Designing an antibody Fv against 2,4-dihydroxyhept-2-ene-1,7-dioic acid aldolase

The target, 2,4-dihydroxyhept-2-ene-1,7-dioic acid aldolase from Gammaproteobacteria or possibly one domain of it, has this sequence: MFQAQTTVQAQKADKYIKTLAKHFSKKVTVENNEGVSKIIFSMGTCKMTLNNDTISLHCESSHQDGLEVVKDIISSHLIMLKELRSISIEWQDEMLIKD

The starting Fv, with its heavy and light variable domains, is: VH: EVQLVESGAEVKKPGSSVKVSCKASGGDFDDAFVSWVRQAPGQGLEWMGGIFLSDGDANYAQKFQGRVTITADRSTSTVYMELSGLRSEDTAVYYCARKNFWDPDQGNPLWGRGTLVTVSS VL: QSVLTQPPSASGTPGQRVTISCSGSSSSIGRYVMYWYQQLPGTAPKLLIYRNFFRASGVPDRFSGSKSGTSASLAISGLRSEDEADYYCATKDPNSIEWVFGGGTKLTVL

Predicted complex (target, then binder):
């Protein structure tokens, strides 16, 4: 299992998670649970977690190529939100050896 | 279904400005990013800038900063690109291209047919 | 400054497989996704491949893309005379909206 994670800070983090979850839900399955939204793509998943004014992003895929696609989808959608356009997203990539 | 209709060809004098329009139709106007890309005769593709339709925020390539202005009119679903201080090297076909951010596959961005702008004395 | 380098030309005969390369000058391009466009004479560019290897809608499966590190390739199998066109790679930094195009490759079908 390949994974990547990052965090972003925003004053309107709770609004932004809801906005992103709503946008993604038009095309893909989104599971919402009290400050957590899990977006399910064909090549992997991304979990968005709200903690005060911080959004934690955790992407997973069974393939490295799928992980890069999920990361690009998420990053390209974050810039739809003006406050997040100036933030440089730095992913920390990691391979989980065990399931 | 989304379609892009661009304004017609223009002939301009050096030092003047041109404003090219790109009319988009479709239900997801606010969820799009529209780019302007130009191509001089016999040359490659060059990204000039783009605009987020949700909030009207425009961004420009460094080469064009200060000369290009991109705007959108929600009432007419039209995006405009204005290029000032025209020179002969600005002679090119100007394309608008619309990207739908909602398709996780990033489906088929739509390109206009292009608008030829000729700068000559 | 990011630069995408393509060979200026490529050629093949009908039925052959042709590969067009695209390489980035910046090490950070290794983490970006690559797009490929076809441009027939007198027409707007048409997206062929997005995010390294996905085919755009309506693109035949004889077109394929791949990427390894800062290098990407477009492959055309079963080459046809109508494939004679200019081909551009393109990318963007996921933290930016600025697109970068390669210089283009003119494909001639002999």
């Amino acid at each position: 299992m390949f994974q990547a994670q990052t965090t972003v800070q925003a004053q309107k983090a709770d609004k932004y998670i809801k906005t992103l979850a709503k946008h993604f839900s038009k095309k893909v399955t989104v599971e919402n649970n009290e400050g957590v939204s899990k977006i399910i793509f064909s090549m992997g998943t991304c979990k968005m977690t709200l903690n005060n004014d911080t959004i934690s992003l955790h992407c997973e895929s069974s393939h490295q190529d799928g992980l890069e696609v999920v990361k690009d989808i998420i990053s390209s959608h974050l810039i739809m939100l003006k406050e997040l356009r100036s933030i440089s997203i730095e992913w920390q990539d990691e391979m989980l050896i065990k399931d | 279904e989304v379609q892009l209709v661009e304004s017609g060809a223009e002939v301009k004098k050096p030092g003047s400005s041109v404003k090219v329009s790109c009319k988009a139709s479709g239900g997801d106007f606010d969820d799009a990013f529209v780019s302007w890309v130009r191509q001089a005769p016999g040359q490659g593709l060059e990204w000039m800038g783009g605009i987020f339709l949700s909030d009207g925020d425009a961004n420009y390539a460094q080469k064009f900063q200060g000369r290009v202005t991109i705007t959108a009119d929600r009432s007419t679903s039209t995006v405009y690109m204005e290029l000032s201080g025209l020179r002969s090297e600005d002679t090119a076909v100007y394309y608008c291209a619309r990207k739908n951010f909602w398709d996780p596959d990033q489906g088929n961005p739509l390109w206009g047919r292009g608008t030829l702008v000729t700068v000559s004395s | 400054q990011s630069v995408l380098t393509q060979p200026p030309s490529a050629s093949g005969t009908p039925g052959q497989r042709v590969t067009i390369s695209c390489s980035g000058s910046s090490s950070s391009i290794g983490r970006y996704v690559m797009y490929w466009y076809q441009q027939l004479p007198g027409t707007a560019p048409k997206l062929l491949i997005y995010r390294n290897f996905f085919r755009a809608s309506g693109v035949p499966d004889r077109f394929s893309g791949s990427k390894s590190g800062t290098s990407a390739s477009l492959a055309i199998s079963g080459l046809r005379s109508e494939d004679e066109a200019d081909y551009y790679c393109a990318t963007k930094d996921p933290n930016s909206i600025e697109w970068v195009f390669g210089g283009g490759t003119k494909l001639t079908v002999l």

The site is largely helical. On the target, hydrophobic V69, I73, I79 and M80 lie among polar and charged residues such as H23, K27, D72, H77 and R85. Binder residues are marked heavy or light and numbered sequentially along each chain. Every structure and binding outcome here is a computed prediction, not an assay measurement.

Each design is built on the best so far, the incumbent, and compared with it.

Light R51, in CDR-L2, lies against target V69 and I73, forms a salt bridge with D72 and hydrogen-bonds to S76. Is predicted binding lower or higher after light R51P?

Result: Lower. Proline touches target E68 and V69 but supplies neither polar interaction. Light Y50 gains a hydrogen bond to target D72, while light V33 loses touch with that residue. The missing charge and reach probably matter, and the starting design stays.

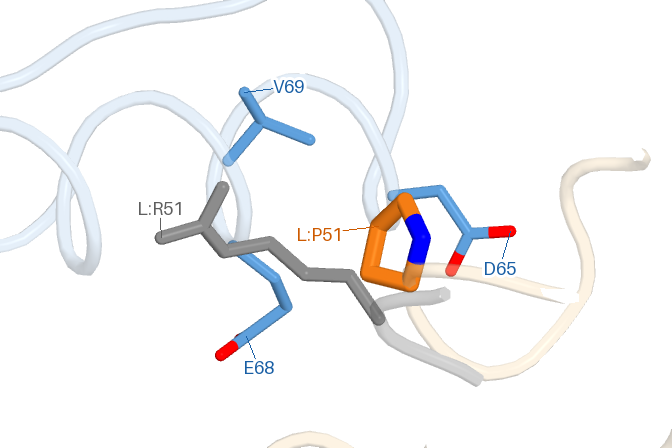
Light R51P near target D65, E68 and V69, with the old binder laid onto the new pose; the old side chain is gray, the new one orange and the target's residues blue. Dashes in these pictures mark polar contacts in a single prediction; a bond that most other predictions lack is treated as absent in the text.

Heavy P104, in CDR-H3, rests against target K27. True or false: relative to the incumbent, heavy P104I is predicted to favor binding.

Result: True. Isoleucine keeps K27 and reaches target F24, V28, F41 and I73, while heavy W102 gains target L20. The branched hydrocarbon seems to fill a hydrophobic pocket beyond proline's reach. This design becomes the incumbent.

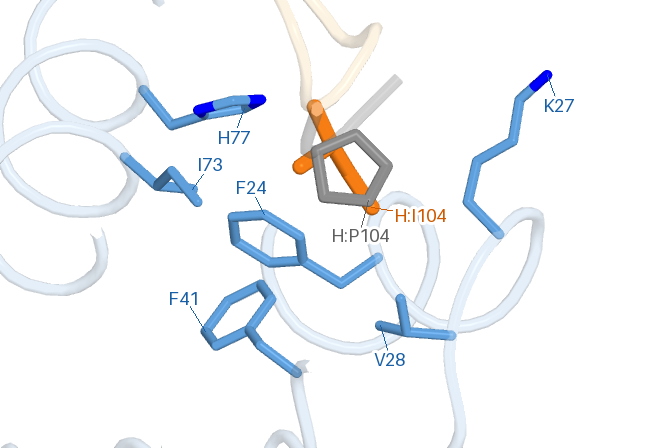
Heavy P104I among target F24, K27, V28, F41, I73 and H77.

Heavy F52, in CDR-H2, and heavy F101, in CDR-H3, both cover target I79 and M80, with F52 also meeting R85. Light Y35 grazes target D72. True or false: heavy F52D + heavy F101V + light Y35H is predicted to bind less tightly than the incumbent.

Result: True, far less tightly, and the model cannot place the Fv reliably. Stripping both rings from a hydrophobic patch is a plausible cause, though the substitutions cannot be separated.

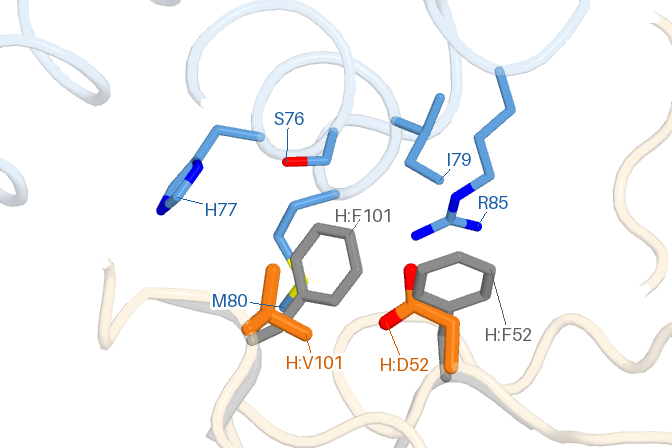
Heavy F101V and F52D, laid onto the earlier pose, with target S76, H77, I79, M80 and R85.

Heavy D103, in CDR-H3, only brushes target K27 and H77. Is predicted binding lower or higher after heavy D103E?

Result: Lower. Glutamate finds no stable partner here, and packing is lost elsewhere, including heavy W102 on target L20 and light F53 on target V69. The contacts do not explain why one extra methylene has this effect.

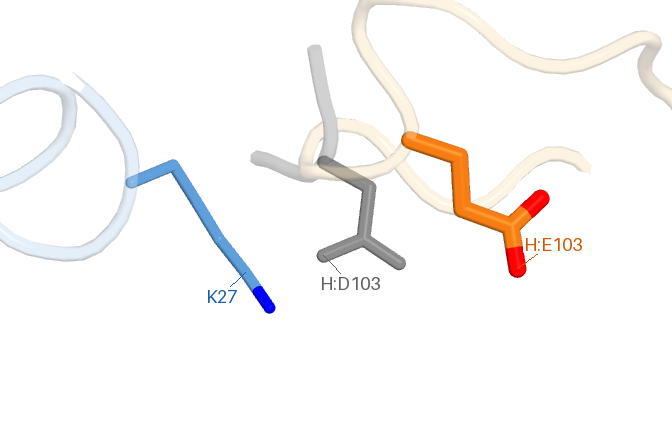
Heavy D103E beside target K27.

Light G30, in CDR-L1, makes no lasting contact with the target. True or false: light G30A is predicted to favor binding.

Result: False; predicted binding is essentially unaffected. Alanine also stays clear of the target, which probably explains the tolerance, although light R51 loses its packing against target D72. The incumbent stays.

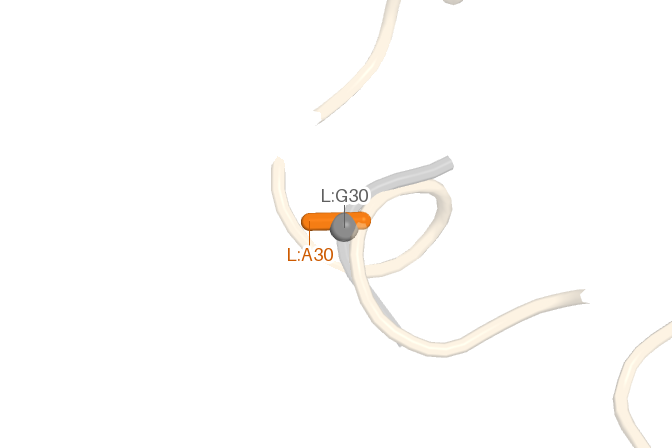
Light G30A, with no target residue close enough to draw.

Heavy F101 covers target I79 and M80, heavy W102 lies against target L20, H23, H77, M80 and L81, and light V33 touches target D72. True or false: heavy F101G + heavy W102L + light V33K is predicted to bind less tightly than the incumbent.

Result: True, by a wide margin, with no dependable pose. Losing the neighboring CDR-H3 aromatics probably removes much of the buried surface, but the lysine may contribute too.

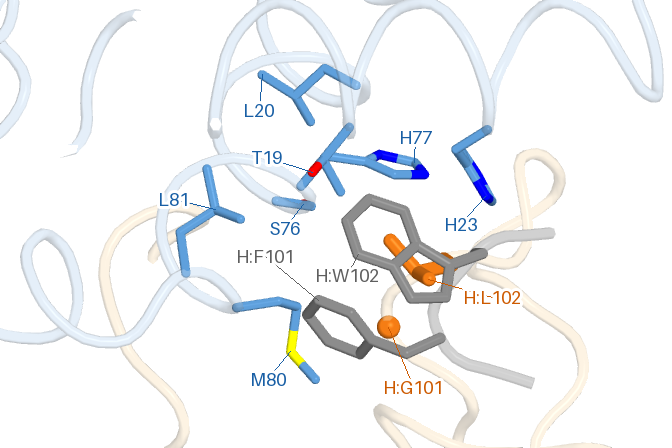
Heavy W102L and F101G with target T19, L20, H23, S76, H77, M80 and L81.

In the incumbent, light R51 lies along target V69, D72 and I73, pairing its charge with D72. Is predicted binding lower or higher after light R51L?

Result: Much lower. Leucine touches V69 and D72 but cannot form the salt bridge. Heavy F52 and W102 both lose target M80, and a new bridge from light R31 to target E90 does not compensate. Hydrocarbon alone seems insufficient beside this aspartate.

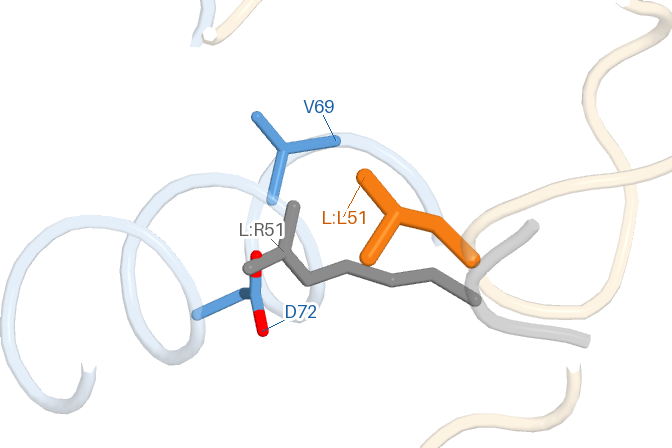
Light R51L with target V69 and D72, the old binder laid onto the new pose.

Light F54, in CDR-L2, sits against target V69. True or false: light F54N is predicted to favor binding.

Result: False; it is predicted to disfavor binding strongly. Asparagine holds no contact, and heavy W102 and light R51 lose some packing. A small polar amide is probably poor cover for a valine.

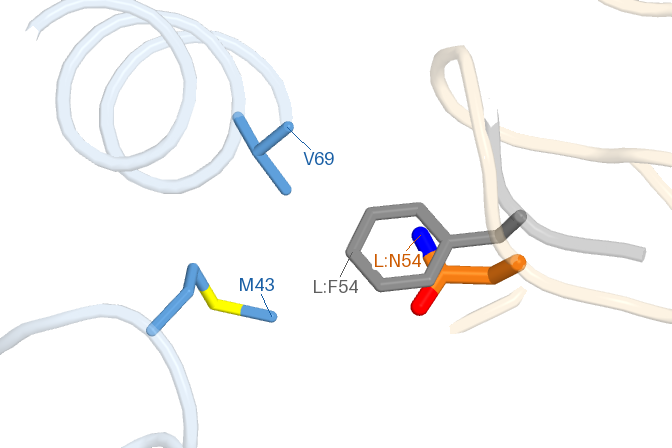
Light F54N near target M43 and V69.

Heavy S54 skims target R85, heavy D103 skims target K27 and H77, and heavy Q106 skims target S76 and H77. True or false: heavy S54T + heavy D103E + heavy Q106N is predicted to bind less tightly than the incumbent.

Result: True. Threonine and glutamate remain marginal, asparagine falls out of contact, and heavy W102 loses target L20 and M80. Since D103E alone was unfavorable on this incumbent, it may account for part of the decline.

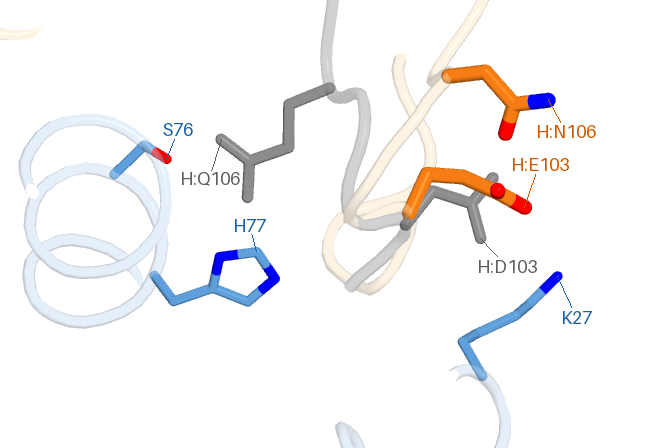
Heavy D103E and Q106N with target K27, S76 and H77.

Heavy I104 nestles among target F24, K27, V28, F41 and I73. Is predicted binding lower or higher after heavy I104E?

Result: Lower. Glutamate merely grazes V28, and light R51 loses packing on target V69 and D72. Despite the nearby lysine, this pocket appears to prefer hydrocarbon to a carboxylate, which is costly to take out of water.

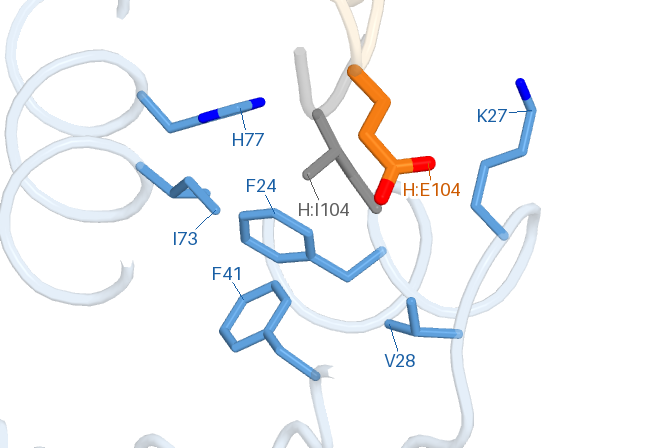
Heavy I104E among target F24, K27, V28, F41, I73 and H77.

Light R51 still contacts target V69 and I73 and bridges to D72. True or false: light R51I is predicted to favor binding.

Result: False; it is predicted to disfavor binding. Isoleucine meets target E68, V69 and D72 without a salt bridge, and heavy F52 and W102 again lose target M80. Proline, leucine and isoleucine all point to a need for arginine's charge and length, though the contacts do not show why leucine fares worst.

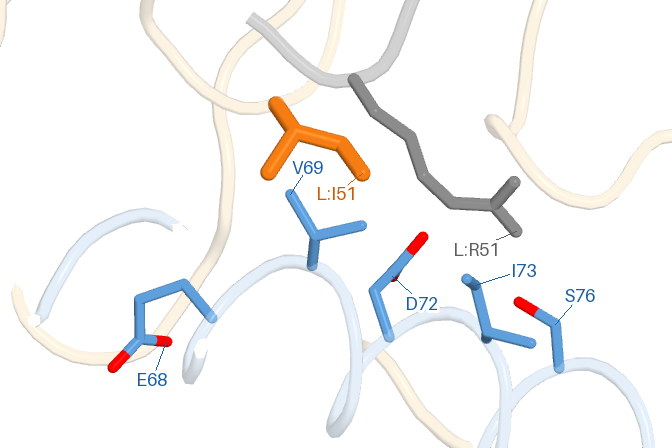
Light R51I with target E68, V69, D72, I73 and S76.

Heavy D28, in CDR-H1, has no stable contact, heavy Q106 skims target S76 and H77, and light P94, in CDR-L3, rests on target S75. True or false: heavy D28T + heavy Q106E + light P94Y is predicted to bind less tightly than the incumbent.

Result: False; it is predicted to bind more tightly, and all three substitutions carry forward. Tyrosine hydrogen-bonds to target D72 and spreads across D72, S75, S76 and I79. Threonine makes no contact, and glutamate puts a like charge near D72. Elsewhere, heavy D55 and D57 gain target K82, and light R31 pairs with target E90. Tyrosine is the likeliest contributor, but this design does not isolate it.

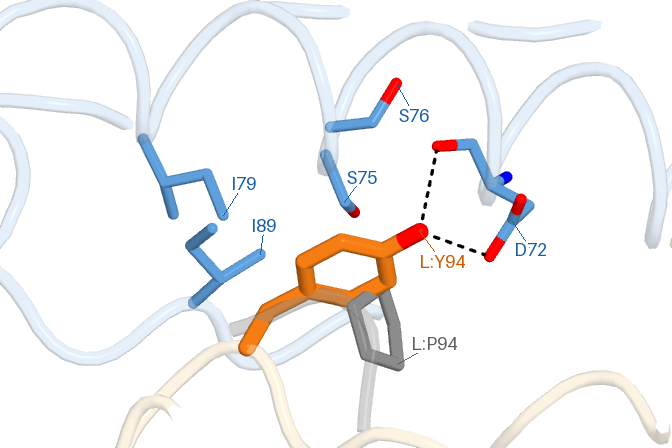
Light P94Y with target D72, S75, S76, I79 and I89.

Light R31, in CDR-L1, now forms a salt bridge with target E90. Is predicted binding lower or higher after light R31S?

Result: Much lower. Serine hydrogen-bonds to target S88 and the pose shifts. Light Y32 and N52 gain contacts, but heavy F52 loses target I79 and heavy W102 loses its packing on target H77. The displacement may matter more than the lost bridge.

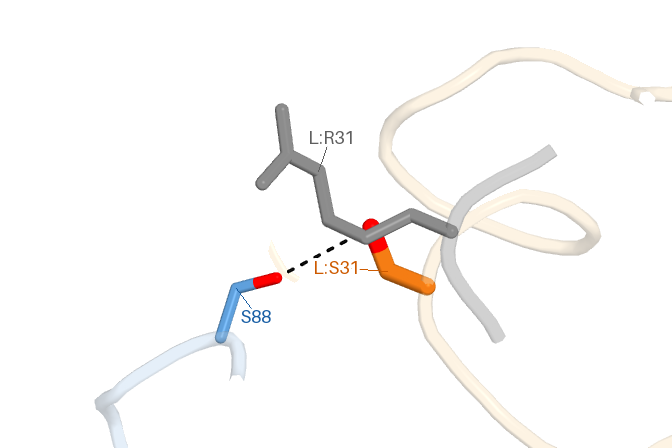
Light R31S with target S88, the old binder laid onto the new pose.

Light Y94 hydrogen-bonds to target D72 and lies across D72, S75, S76 and I79. True or false: light Y94F is predicted to favor binding.

Result: False; it is predicted to disfavor binding. The ring keeps D72 and S75 but trades S76 and I79 for target K71 and W91, and the hydrogen bond disappears. Only the hydroxyl has been removed, so it probably helps anchor the ring.

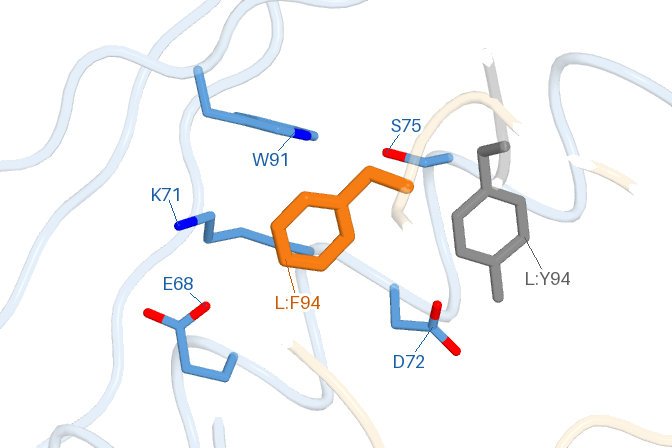
Light Y94F with target E68, K71, D72, S75 and W91, the old binder laid onto the new pose.

Heavy D31 brushes target M80, heavy D103 brushes target K27 and H77, and light R31 pairs with target E90. True or false: heavy D31G + heavy D103E + light R31W is predicted to bind less tightly than the incumbent.

Result: False; it is predicted to bind more tightly and becomes the incumbent. Heavy E103 now forms a salt bridge with target K27, and heavy W102 gains target T19. Glycine stays marginal, and light W31 has no lasting contact, so the E90 bridge is dispensable here. D103E was unfavorable earlier, suggesting that its value depends on context; no single substitution can take the credit.

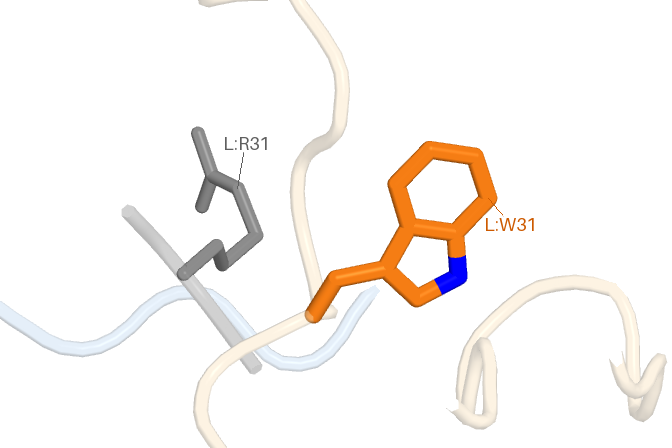
Light R31W, the old binder laid onto the new pose, with no target residue close enough to draw.

Heavy A32, heavy L53 and light W31 all lack stable target contacts. Is predicted binding lower or higher after heavy A32D + heavy L53V + light W31S?

Result: Much lower. The heavy substitutions remain out of contact, while serine again hydrogen-bonds to target S88, the pose shifts, and heavy F52 loses target I79. The resemblance to light R31S implicates serine, perhaps because a bulky residue here discourages the shifted pose.

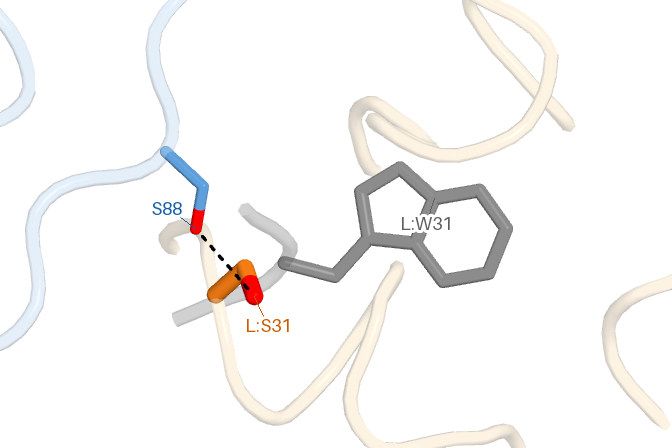
Light W31S with target S88, the old binder laid onto the new pose.

Heavy F52 covers target I79, M80 and R85. Heavy F101 covers target S76, I79 and M80, with a backbone hydrogen bond to H77. Light R51 touches target I73 and bridges to D72. True or false: heavy F52M + heavy F101T + light R51V is predicted to favor binding.

Result: False; it is predicted to disfavor binding greatly, and no trustworthy pose emerges. Both rings and the salt bridge go together, so their shares of the loss are unknown.

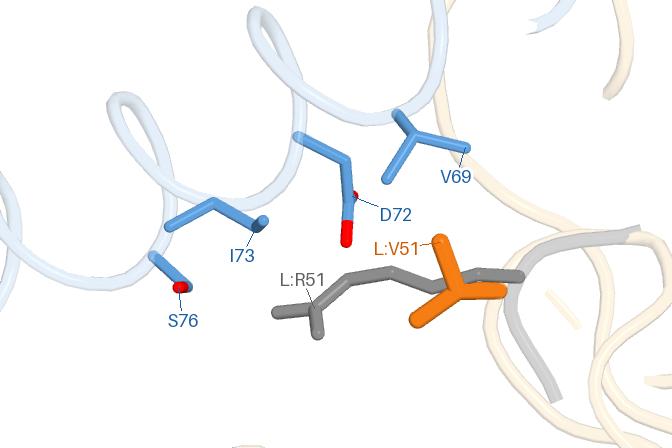
Light R51V, laid onto the earlier pose, with target V69, D72, I73 and S76.

The best design overall carries heavy D28T + D31G + D103E + P104I + Q106E and light R31W + P94Y. It is predicted to bind far better than the start, with a confidently modelled interface. Its sequence is: VH: EVQLVESGAEVKKPGSSVKVSCKASGGTFDGAFVSWVRQAPGQGLEWMGGIFLSDGDANYAQKFQGRVTITADRSTSTVYMELSGLRSEDTAVYYCARKNFWEIDEGNPLWGRGTLVTVSS VL: QSVLTQPPSASGTPGQRVTISCSGSSSSIGWYVMYWYQQLPGTAPKLLIYRNFFRASGVPDRFSGSKSGTSASLAISGLRSEDEADYYCATKDYNSIEWVFGGGTKLTVL

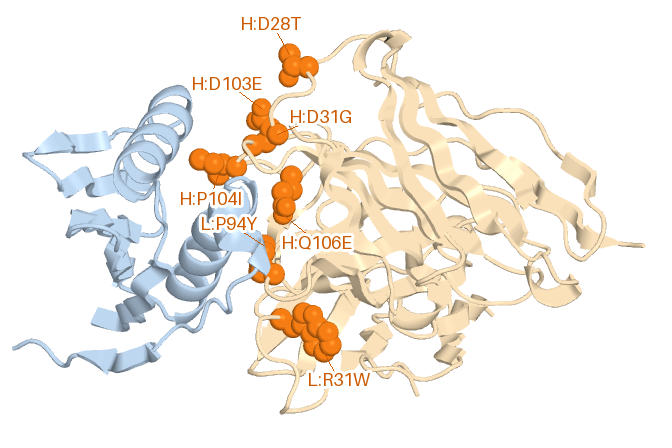
The whole final complex, with the target pale blue, the binder pale orange and the side chains that differ from the start as orange spheres.

What does this target want from a binder? The predictions favor a branched hydrophobe at heavy 104, against target F24, F41 and I73, and phenylalanine at light 54, over target V69. They favor keeping the aromatics heavy F52, F101 and W102 around target M80, although these were changed only in combinations. Target D72 is best served by arginine at light 51 and tyrosine, with its hydroxyl, at light 94. At the edges, heavy D55 and D57 pair with target R85, and heavy E103 pairs with target K27, though only in some settings.

The predictions argue against an acid at heavy 104, nonpolar replacements at light 51, a small polar residue at light 54, and stripping several aromatics at once. They also disfavor serine at light 31, where a new hydrogen bond comes with a displaced pose and bulkier residues fare better.